An arginine on one helix of the target, a bacterial pyridoxamine 5'-phosphate oxidase N-terminal domain-containing protein, meets the starting antibody Fv through charge, packing and hydrogen bonding. Just beyond it, the helix gives way to a proline-rich loop. Every structure and every change in binding described here is a computed prediction rather than a measurement.

The target sequence: MAETPSTQQFEFLAKPNPSVMATLRKDGTPVTVATWYLLEGDRIRFNLDASRVRLQHLKRDPRVSLTVLADGDWYSHVSIQGRVVEIADDPELEGIDKISRHYTGNPYPVRDQPRVDVWISIDKVHGWGATAK

The starting antibody: VH: DVQLQESGPSLVKPSQTLSLTCSVTGDSSTILAWSWIRKFPGNRLEYMGYVLLQGSPYYNPSLKSRISITRDTSKNQYYLDLNSVTTEDTATYYCANGNLAYWGQGTLVTVSA VL: DIVLTQSPATLSVTPGNSVSLSCRASQSVKNELHWYQQKSHESPRLLIKAASERLSGIPSRFSGSGSGTDFTLSINSVETEDFGMYFCQQTYELPPTFGGGTKLEIK

Here is the predicted structure of the unmutated complex.
């Protein structure tokens, strides 16, 4: 179930901003990675190379934290706490292409790696700077 | 608002390298990809390639081996190099952002002996 | 590469009349088809993205329709500032490709 971002938070999340995703290792150690994301209605979509260790983290522990920042502005950002709600193979690369078009205007150029879509819920939202409230 | 402007030579000899610069001004903070497009005489458009903010490029296979698209983040400039040009490379060259919503004014480059 | 065929090559119209411009793809591009206008001595201008999504600031007399292989740009009640070249472009697969264009000119 989506917690509804404010209008300003929604508009910020809808832009192709840089983001950092946090996942948990088996022992609970948090790990972070810079990644693309896509706001889809009340969920956030990610797409991963199927070989990434991060996918194993997500299959074991559904807790995810995401921070989205404006490029060049450390004081405007939105933080999300969420949970994995769906994982699906992306054999036709439709998922990565959709995200790629959002960020670059073009489908993803690397075609020979298996990919996986992951969707998370938006459970909590916190904004700073221009996205506060 | 973002503004793009191409600069470089208007005349290049065959077999040389065509080198162009795209200078970007204004608020480009949400733009993560930069493209080069050319328009041949006769109104045919060709997408040449792009470079991501992180430096990864894509090149049209028709130009592979001859094309290089790079960037200098400190100058907010994006570069096109096209090697071994022929008269068939005569075109107006445009830089643009990733989804082609913002275009430079274009610069005509003629390849002639 | 996906070939986009635009027709007609030239379309003559009296201002106030409505027109439709065609773009046909050699294979399905789903809805990843975009329309550009280029007037004399100007850069291309994105009008419609994703087959039917008009960009902010584009007059409502412009509309796009179609999916798959057949796409149409419609201009209701053409105005004198609308004359120029119109190009379609697909971004369904790399390399992105453009159509050969339709010239819209005054009758």
């Amino acid at each position: 179930m989506a917690e509804t971002p404010s209008t300003q938070q929604f508009e910020f999340l809808a832009k192709p901003n840089p983001s950092v995703m946090a996942t948990l290792r088996k022992d609970g150690t948090p790990v972070t990675v810079a990644t693309w994301y896509l706001l889809e209605g009340d969920r956030i979509r990610f797409n991963l190379d199927a070989s990434r260790v991060r996918l194993q983290h997500l299959k074991r522990d559904p807790r995810v934290s995401l921070t989205v920042l404006a490029d060049g502005d450390w004081y405007s950002h939105v933080s999300i706490q969420g949970r994995v709600v769906e994982i699906a193979d992306d054999p036709e690369l439709e998922g990565i292409d959709k995200i790629s078009r959002h960020y670059t205007g073009n489908p993803y150029p690397v075609r020979d790696q298996p990919r996986v879509d992951v969707w998370i819920s938006i459970d909590k939202v916190h904004g700073w700077g221009a996205t506060a409230k | 608002d973002v503004q793009l402007q191409e600069s470089g030579p208007s005349l290049v000899k065959p077999s040389q390298t065509l080198s162009l610069t795209c200078s970007v001004t204004g608020d480009s903070s949400t733009i993560l990809a930069w493209s080069w497009i050319r328009k041949f005489p006769g109104n045919r458009l060709e997408y040449m390639g792009y470079v991501l903010l992180q430096g990864s490029p894509y090149y049209n296979p028709s130009l592979k081996s001859r094309i290089s698209i790079t960037r200098d983040t400190s100058k907010n400039q994006y570069y096109l190099d096209l090697n071994s040009v022929t008269t068939e490379d005569t075109a107006t060259y445009y830089c643009a952002n990733g989804n082609l919503a913002y275009w430079g004014q274009g610069t005509l480059v003629t390849v002639s002996a | 590469d996906i070939v986009l065929t635009q027709s007609p090559a030239t379309l003559s119209v009296t201002p106030g009349n409505s027109v439709s411009l065609s773009c046909r793809a050699s294979q399905s591009v789903k809805n990843e088809l975009h329309w550009y206008q280029q007037k004399s001595h100007e850069s291309p201008r994105l009008l419609i993205k994703a087959a039917s999504e008009r960009l902010s600031g584009i007059p409502s007399r412009f509309s796009g329709s179609g999916s798959g292989t057949d796409f149409t740009l419609s201009i209701n009640s053409v105005e004198t500032e609308d004359f120029g070249m119109y190009f379609c472009q697909q971004t369904y697969e790399l390399p992105p490709t453009f159509g050969g264009g339709t010239k819209l000119e005054i009758k």

H: and L: mark the antibody's heavy and light chains, each numbered sequentially, and target residues have no prefix. At the start, the arginine, R101, pairs with L:E32 and makes backbone hydrogen bonds with L:T91 and L:Y92. Nearby, N106 lies among H:Y47, H:Y50 and L:L94. Each step edits the working design, meaning the best so far.

What happens with H:L32M, H:A33M and H:Y50F? Predicted affinity decreases sharply, and the starting design stays. Beforehand, H:L32 and H:A33 in CDR-H1 rest against Y103 and T104, and H:Y50 in CDR-H2 against N106. The variant cannot be placed reliably on the target. Methionine may crowd the space that alanine fits, but the edits cannot be judged separately.

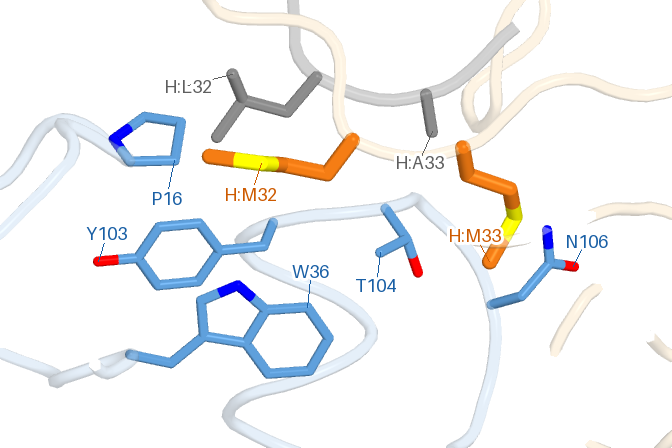
H:L32M and H:A33M near Y103 and T104, with old side chains gray, new ones orange and target residues blue. Dashes in these pictures mark polar contacts in a single prediction; a bond that most other predictions lack is treated as absent in the text.

How does the antibody fare with H:L32Y, H:G98D, L:E93Q and L:P96D? It underperforms in silico, so the edits are dropped. Originally H:L32 lies against Y103, H:G98 in CDR-H3 skims T104 through N106, and L:E93 and L:P96 in CDR-L3 graze P107 and N106. Burying new aspartates could be costly, though there is no dependable model of the complex to confirm this.

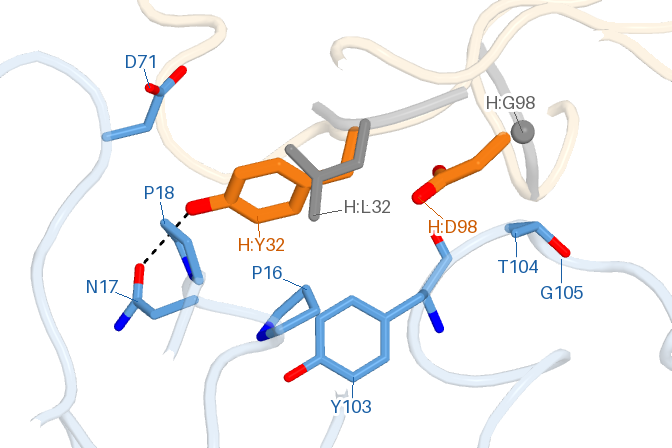
H:L32Y and H:G98D with D71, Y103, T104 and G105.

What does H:T30G do alone? Predicted affinity increases, and the edit enters the working design. This CDR-H1 threonine only brushes P16 and N17, and glycine brushes D71 as well. Meanwhile H:Y50 takes over from H:L52 against T104. Glycine's flexibility may let the loop settle differently.

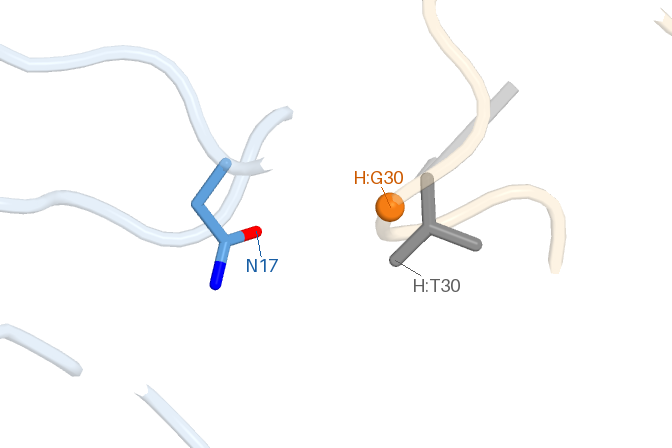
H:T30G beside N17.

What about H:L32K? Predicted affinity is essentially unchanged, and leucine stays. Leucine sits against P18, D71 and Y103, while lysine keeps Y103, forms a salt bridge with D71 and hydrogen-bonds to the P16 backbone. H:S29 also meets D71, and T104 passes back from H:Y50 to H:L52. The new polar bonds may only repay the cost of taking a charge out of water.

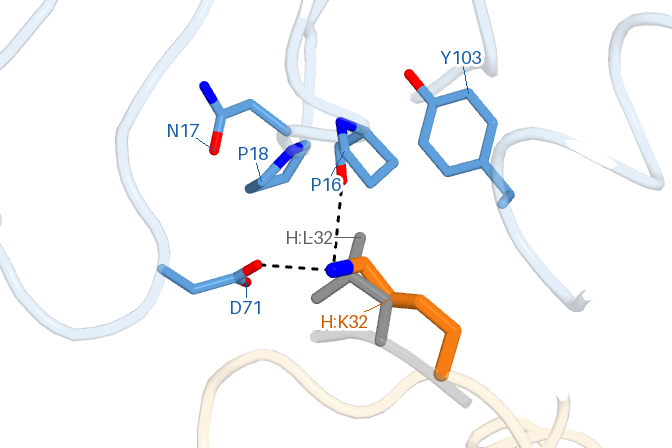
H:L32K among P16, P18, D71 and Y103.

How do H:Y50T and L:T91L compare with the working design? The pair is far inferior by the score and is discarded. H:Y50 covers T104 and N106 before the step, and L:T91 in CDR-L3 has its backbone bond with R101. No trustworthy arrangement emerges afterward. Either losing the aromatic ring or adding bulk near R101 could be responsible.

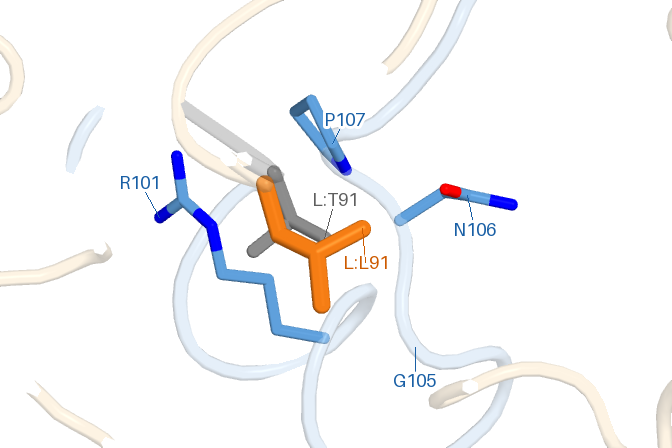
L:T91L with R101, G105, N106 and P107.

What follows from H:Y58V, H:N99Q and L:L94V? The variant performs about the same in silico and is not adopted. H:N99 in CDR-H3 hardly reaches T104 and G105, whereas the longer glutamine hydrogen-bonds to the backbone of H102 and Y103. H:V58 in CDR-H2 sits closer against P109 than tyrosine does, but L:V94 keeps only P107, giving up N106 and P109. Gains and losses may cancel.

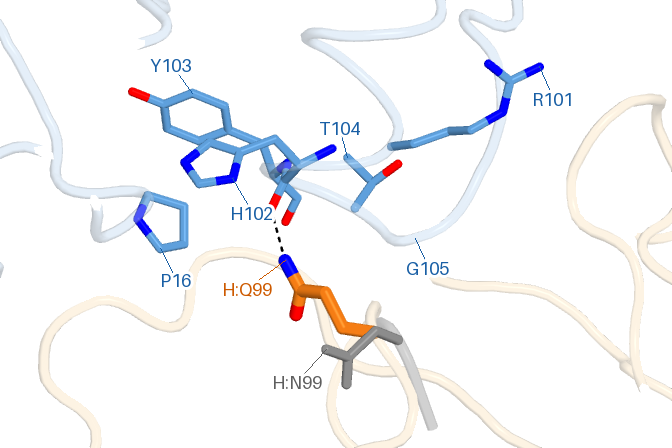
H:N99Q near H102, Y103, T104 and G105.

What is the effect of H:S28T with L:P96V? The variant outperforms the working design in silico and replaces it. Valine nestles against N106, which proline only grazes, while H:Y47 adds packing with N106 and H:L52 with W36. Neither residue at H:28 in CDR-H1 holds a steady target contact. A snugger fit around N106 is a plausible reason, although neither edit is tested alone.

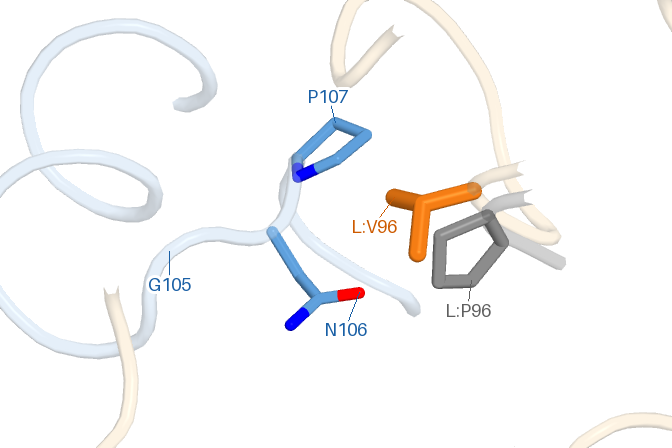
L:P96V beside G105, N106 and P107.

Where do H:L32K, L:T91V, L:E93D and L:L94W lead? This combination is superior by the score and is carried forward. Lysine again trades some of leucine's packing for bonds to D71 and the P16 backbone, and H:G30 gains a backbone bond with D71. In CDR-L3, L:V91 preserves the backbone bond with R101, and L:D93 swaps a faint touch on P107 for a salt bridge with R111. L:W94 covers N106 and P109, leaving P107 to L:V96, which shifts off N106. H:Y50 now reaches P109 too. Both charge pairing and aromatic contact with proline may contribute.

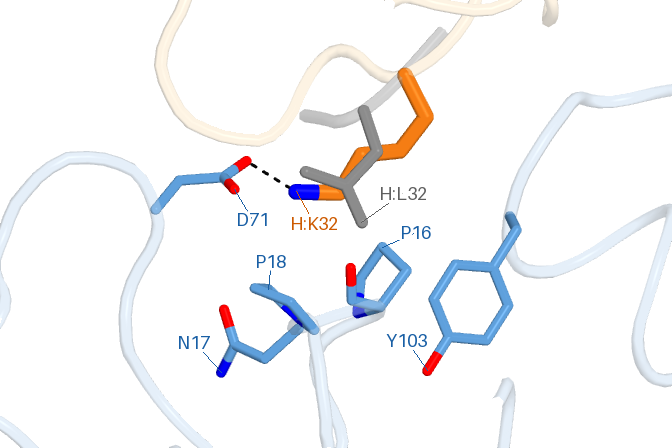
H:L32K with P16, N17, D71 and Y103.

What comes of L:E32D and L:W94D? A large decrease in predicted affinity follows, and neither edit is kept. The shorter L:D32 in CDR-L1 still pairs with R101 and lies against it. L:D94, however, loses tryptophan's hold on N106 and P109 and merely brushes P107. The L:D93 bridge to R111 and the H:Y50 contact with P109 also vanish. These changes suggest that a small charged group at L:94 is a poor match for the proline-rich loop.

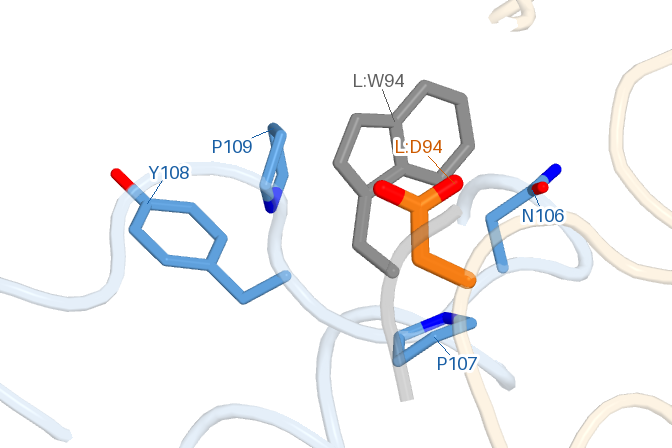
L:W94D alongside N106, P107, Y108 and P109.

What if H:K32L restores the original leucine? The variant is inferior by the score, so lysine stays. Leucine retains Y103 but cannot make the bonds to D71 and P16. This step isolates a predicted benefit of lysine, even though the same choice makes little difference in the earlier background. Its value apparently depends on the surrounding edits, in a way its own contacts do not explain.

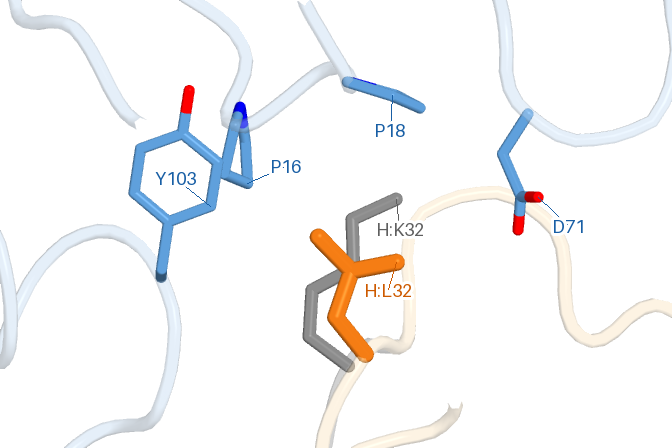
H:K32L near P16, D71 and Y103.

What do H:Y50G, H:G98S, L:D93Y and L:V96N do together? They underperform badly in silico and are set aside. Glycine gives up tyrosine's packing with T104, N106 and P109, and L:Y93 grazes P107 instead of pairing with R111. The salt bridge between L:K30 and E94 also disappears. H:S98 turns a light touch into packing and a hydrogen bond to the T104 backbone, and L:N96 exchanges P107 for a hydrogen bond with N106, but these seem too little to compensate.

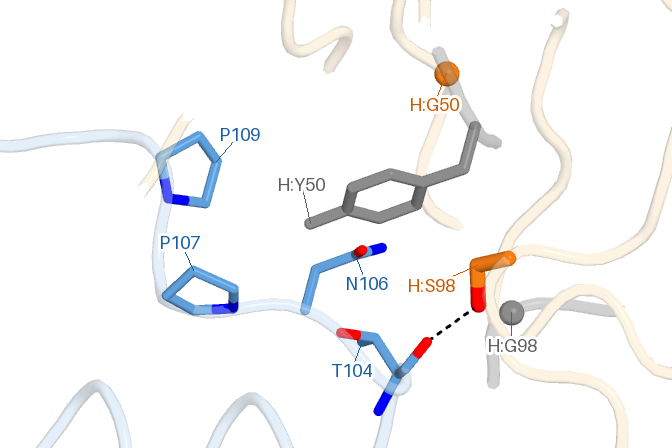
H:Y50G and H:G98S with T104, N106, P107 and P109.

How do H:K32P, H:P57A and H:N99K play out? They increase predicted affinity and join the working design. Proline gives up lysine's polar bonds and fits against P16 and Y103, while H:G30 loses its bond with D71. H:57 in CDR-H2 has no steady target contact before or after. Where asparagine skims T104 and G105, H:K99 leans on H102 and hydrogen-bonds to its backbone. A positive charge may suit the exposed carbonyls at this helix end, but the gain belongs to the edits as a group.

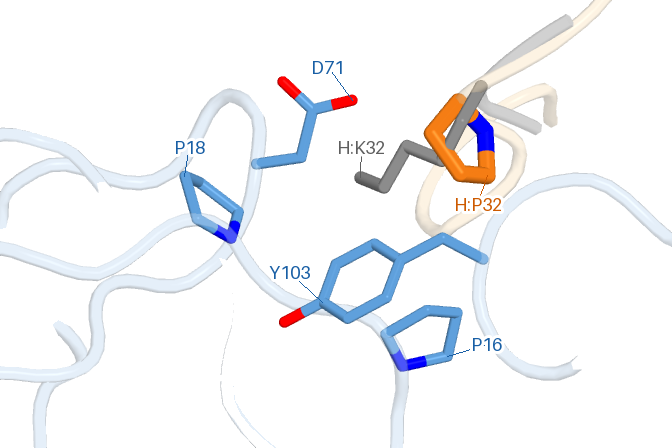
H:K32P among P16, P18, D71 and Y103.

What about H:Y50E, H:Y58I and L:D93L? The variant is much inferior by the score and is dropped. H:E50 hydrogen-bonds to N106 but lacks the ring that spans T104, N106 and P109, and H:L52 moves from W36 to T104. H:I58 lies against P109 as tyrosine does, while L:L93 only brushes P107 and R111. Losing both the ring and the R111 salt bridge is a likely explanation.

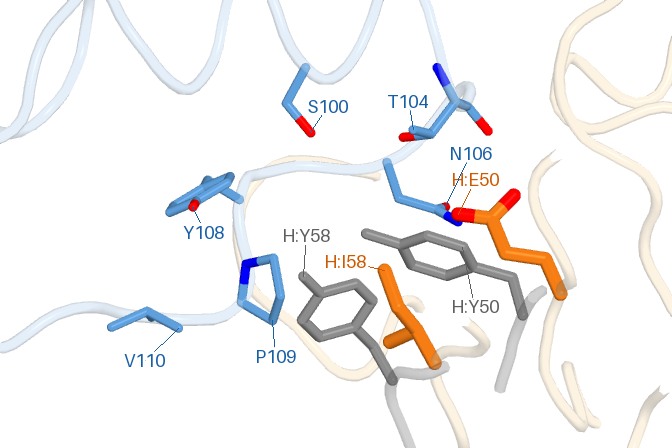
H:Y50E and H:Y58I near T104, N106, Y108 and P109.

How does H:Y50R fare by itself? Predicted affinity decreases steeply, so tyrosine stays. Arginine merely skims T104, N106 and P109, all of which the ring presses against. H:L52 also loses W36, L:W94 loses P109, and L:D93 no longer pairs with R111. Since a single edit does all this, the tyrosine probably helps seat both chains on the target.

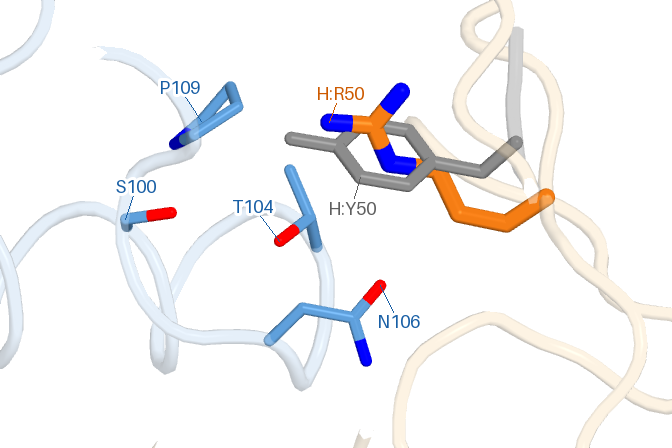
H:Y50R with S100, T104, N106 and P109.

What results from H:T28S, H:P32G, H:Y58R and L:Y92F? The set underperforms by a wide margin in silico and is not kept. H:G32 loses P16 and hardly reaches Y103, and H:S28 loses a faint touch on D71. H:R58 still meets P109, though H:Y50 no longer does, and L:F92 in CDR-L3 keeps the backbone bond with R101. Lost packing and a looser CDR-H1 may be to blame, but no edit is isolated.

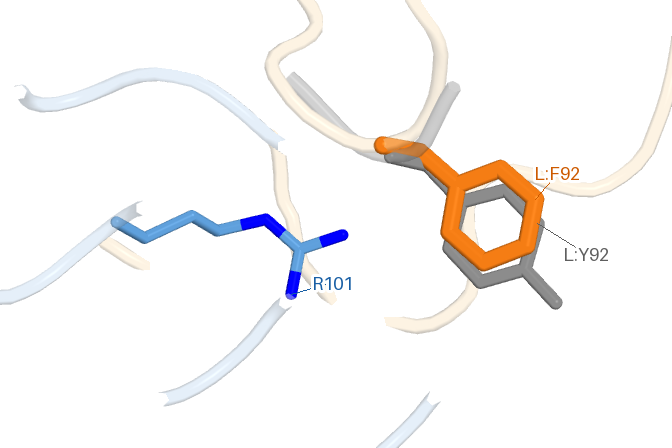
L:Y92F beside R101.

Which design is best overall? It is the one carrying H:S28T, H:T30G, H:L32P, H:P57A, H:N99K, L:T91V, L:E93D, L:L94W and L:P96V. It far outperforms the start in silico, and its interface is predicted with confidence.

Its sequence: VH: DVQLQESGPSLVKPSQTLSLTCSVTGDTSGIPAWSWIRKFPGNRLEYMGYVLLQGSAYYNPSLKSRISITRDTSKNQYYLDLNSVTTEDTATYYCANGKLAYWGQGTLVTVSA VL: DIVLTQSPATLSVTPGNSVSLSCRASQSVKNELHWYQQKSHESPRLLIKAASERLSGIPSRFSGSGSGTDFTLSINSVETEDFGMYFCQQVYDWPVTFGGGTKLEIK

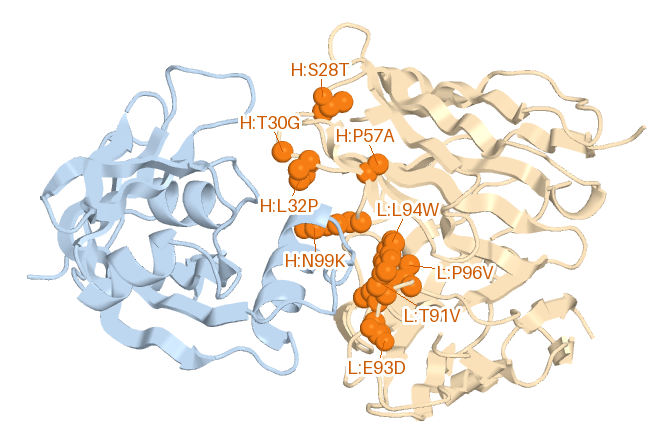
The whole final complex, with the target pale blue, the antibody pale orange and side chains that differ from the start as orange spheres.

What does this target want from a binder? The predictions favor aromatic and nonpolar cover from T104 to P109. H:Y50 has the clearest support, accompanied by L:W94, L:V96, H:Y58, a small H:A33 and the framework residue H:Y47, which hydrogen-bonds to N106. Around this patch, the favored design pairs L:E32 with R101, L:D93 with R111 and L:K30 with E94, keeps the backbone bonds from L:91 and L:92 to R101, and rests H:L52 on W36.

The predictions also favor glycine at H:30, a side chain at H:32 that packs against Y103, such as proline or lysine, and perhaps a long hydrogen-bond donor at H:99 for the H102 backbone. They argue most clearly against replacing H:Y50. Aspartate at L:94, glycine at H:32 and loss of the acid at L:93 also look best avoided, although each is seen only alongside other edits.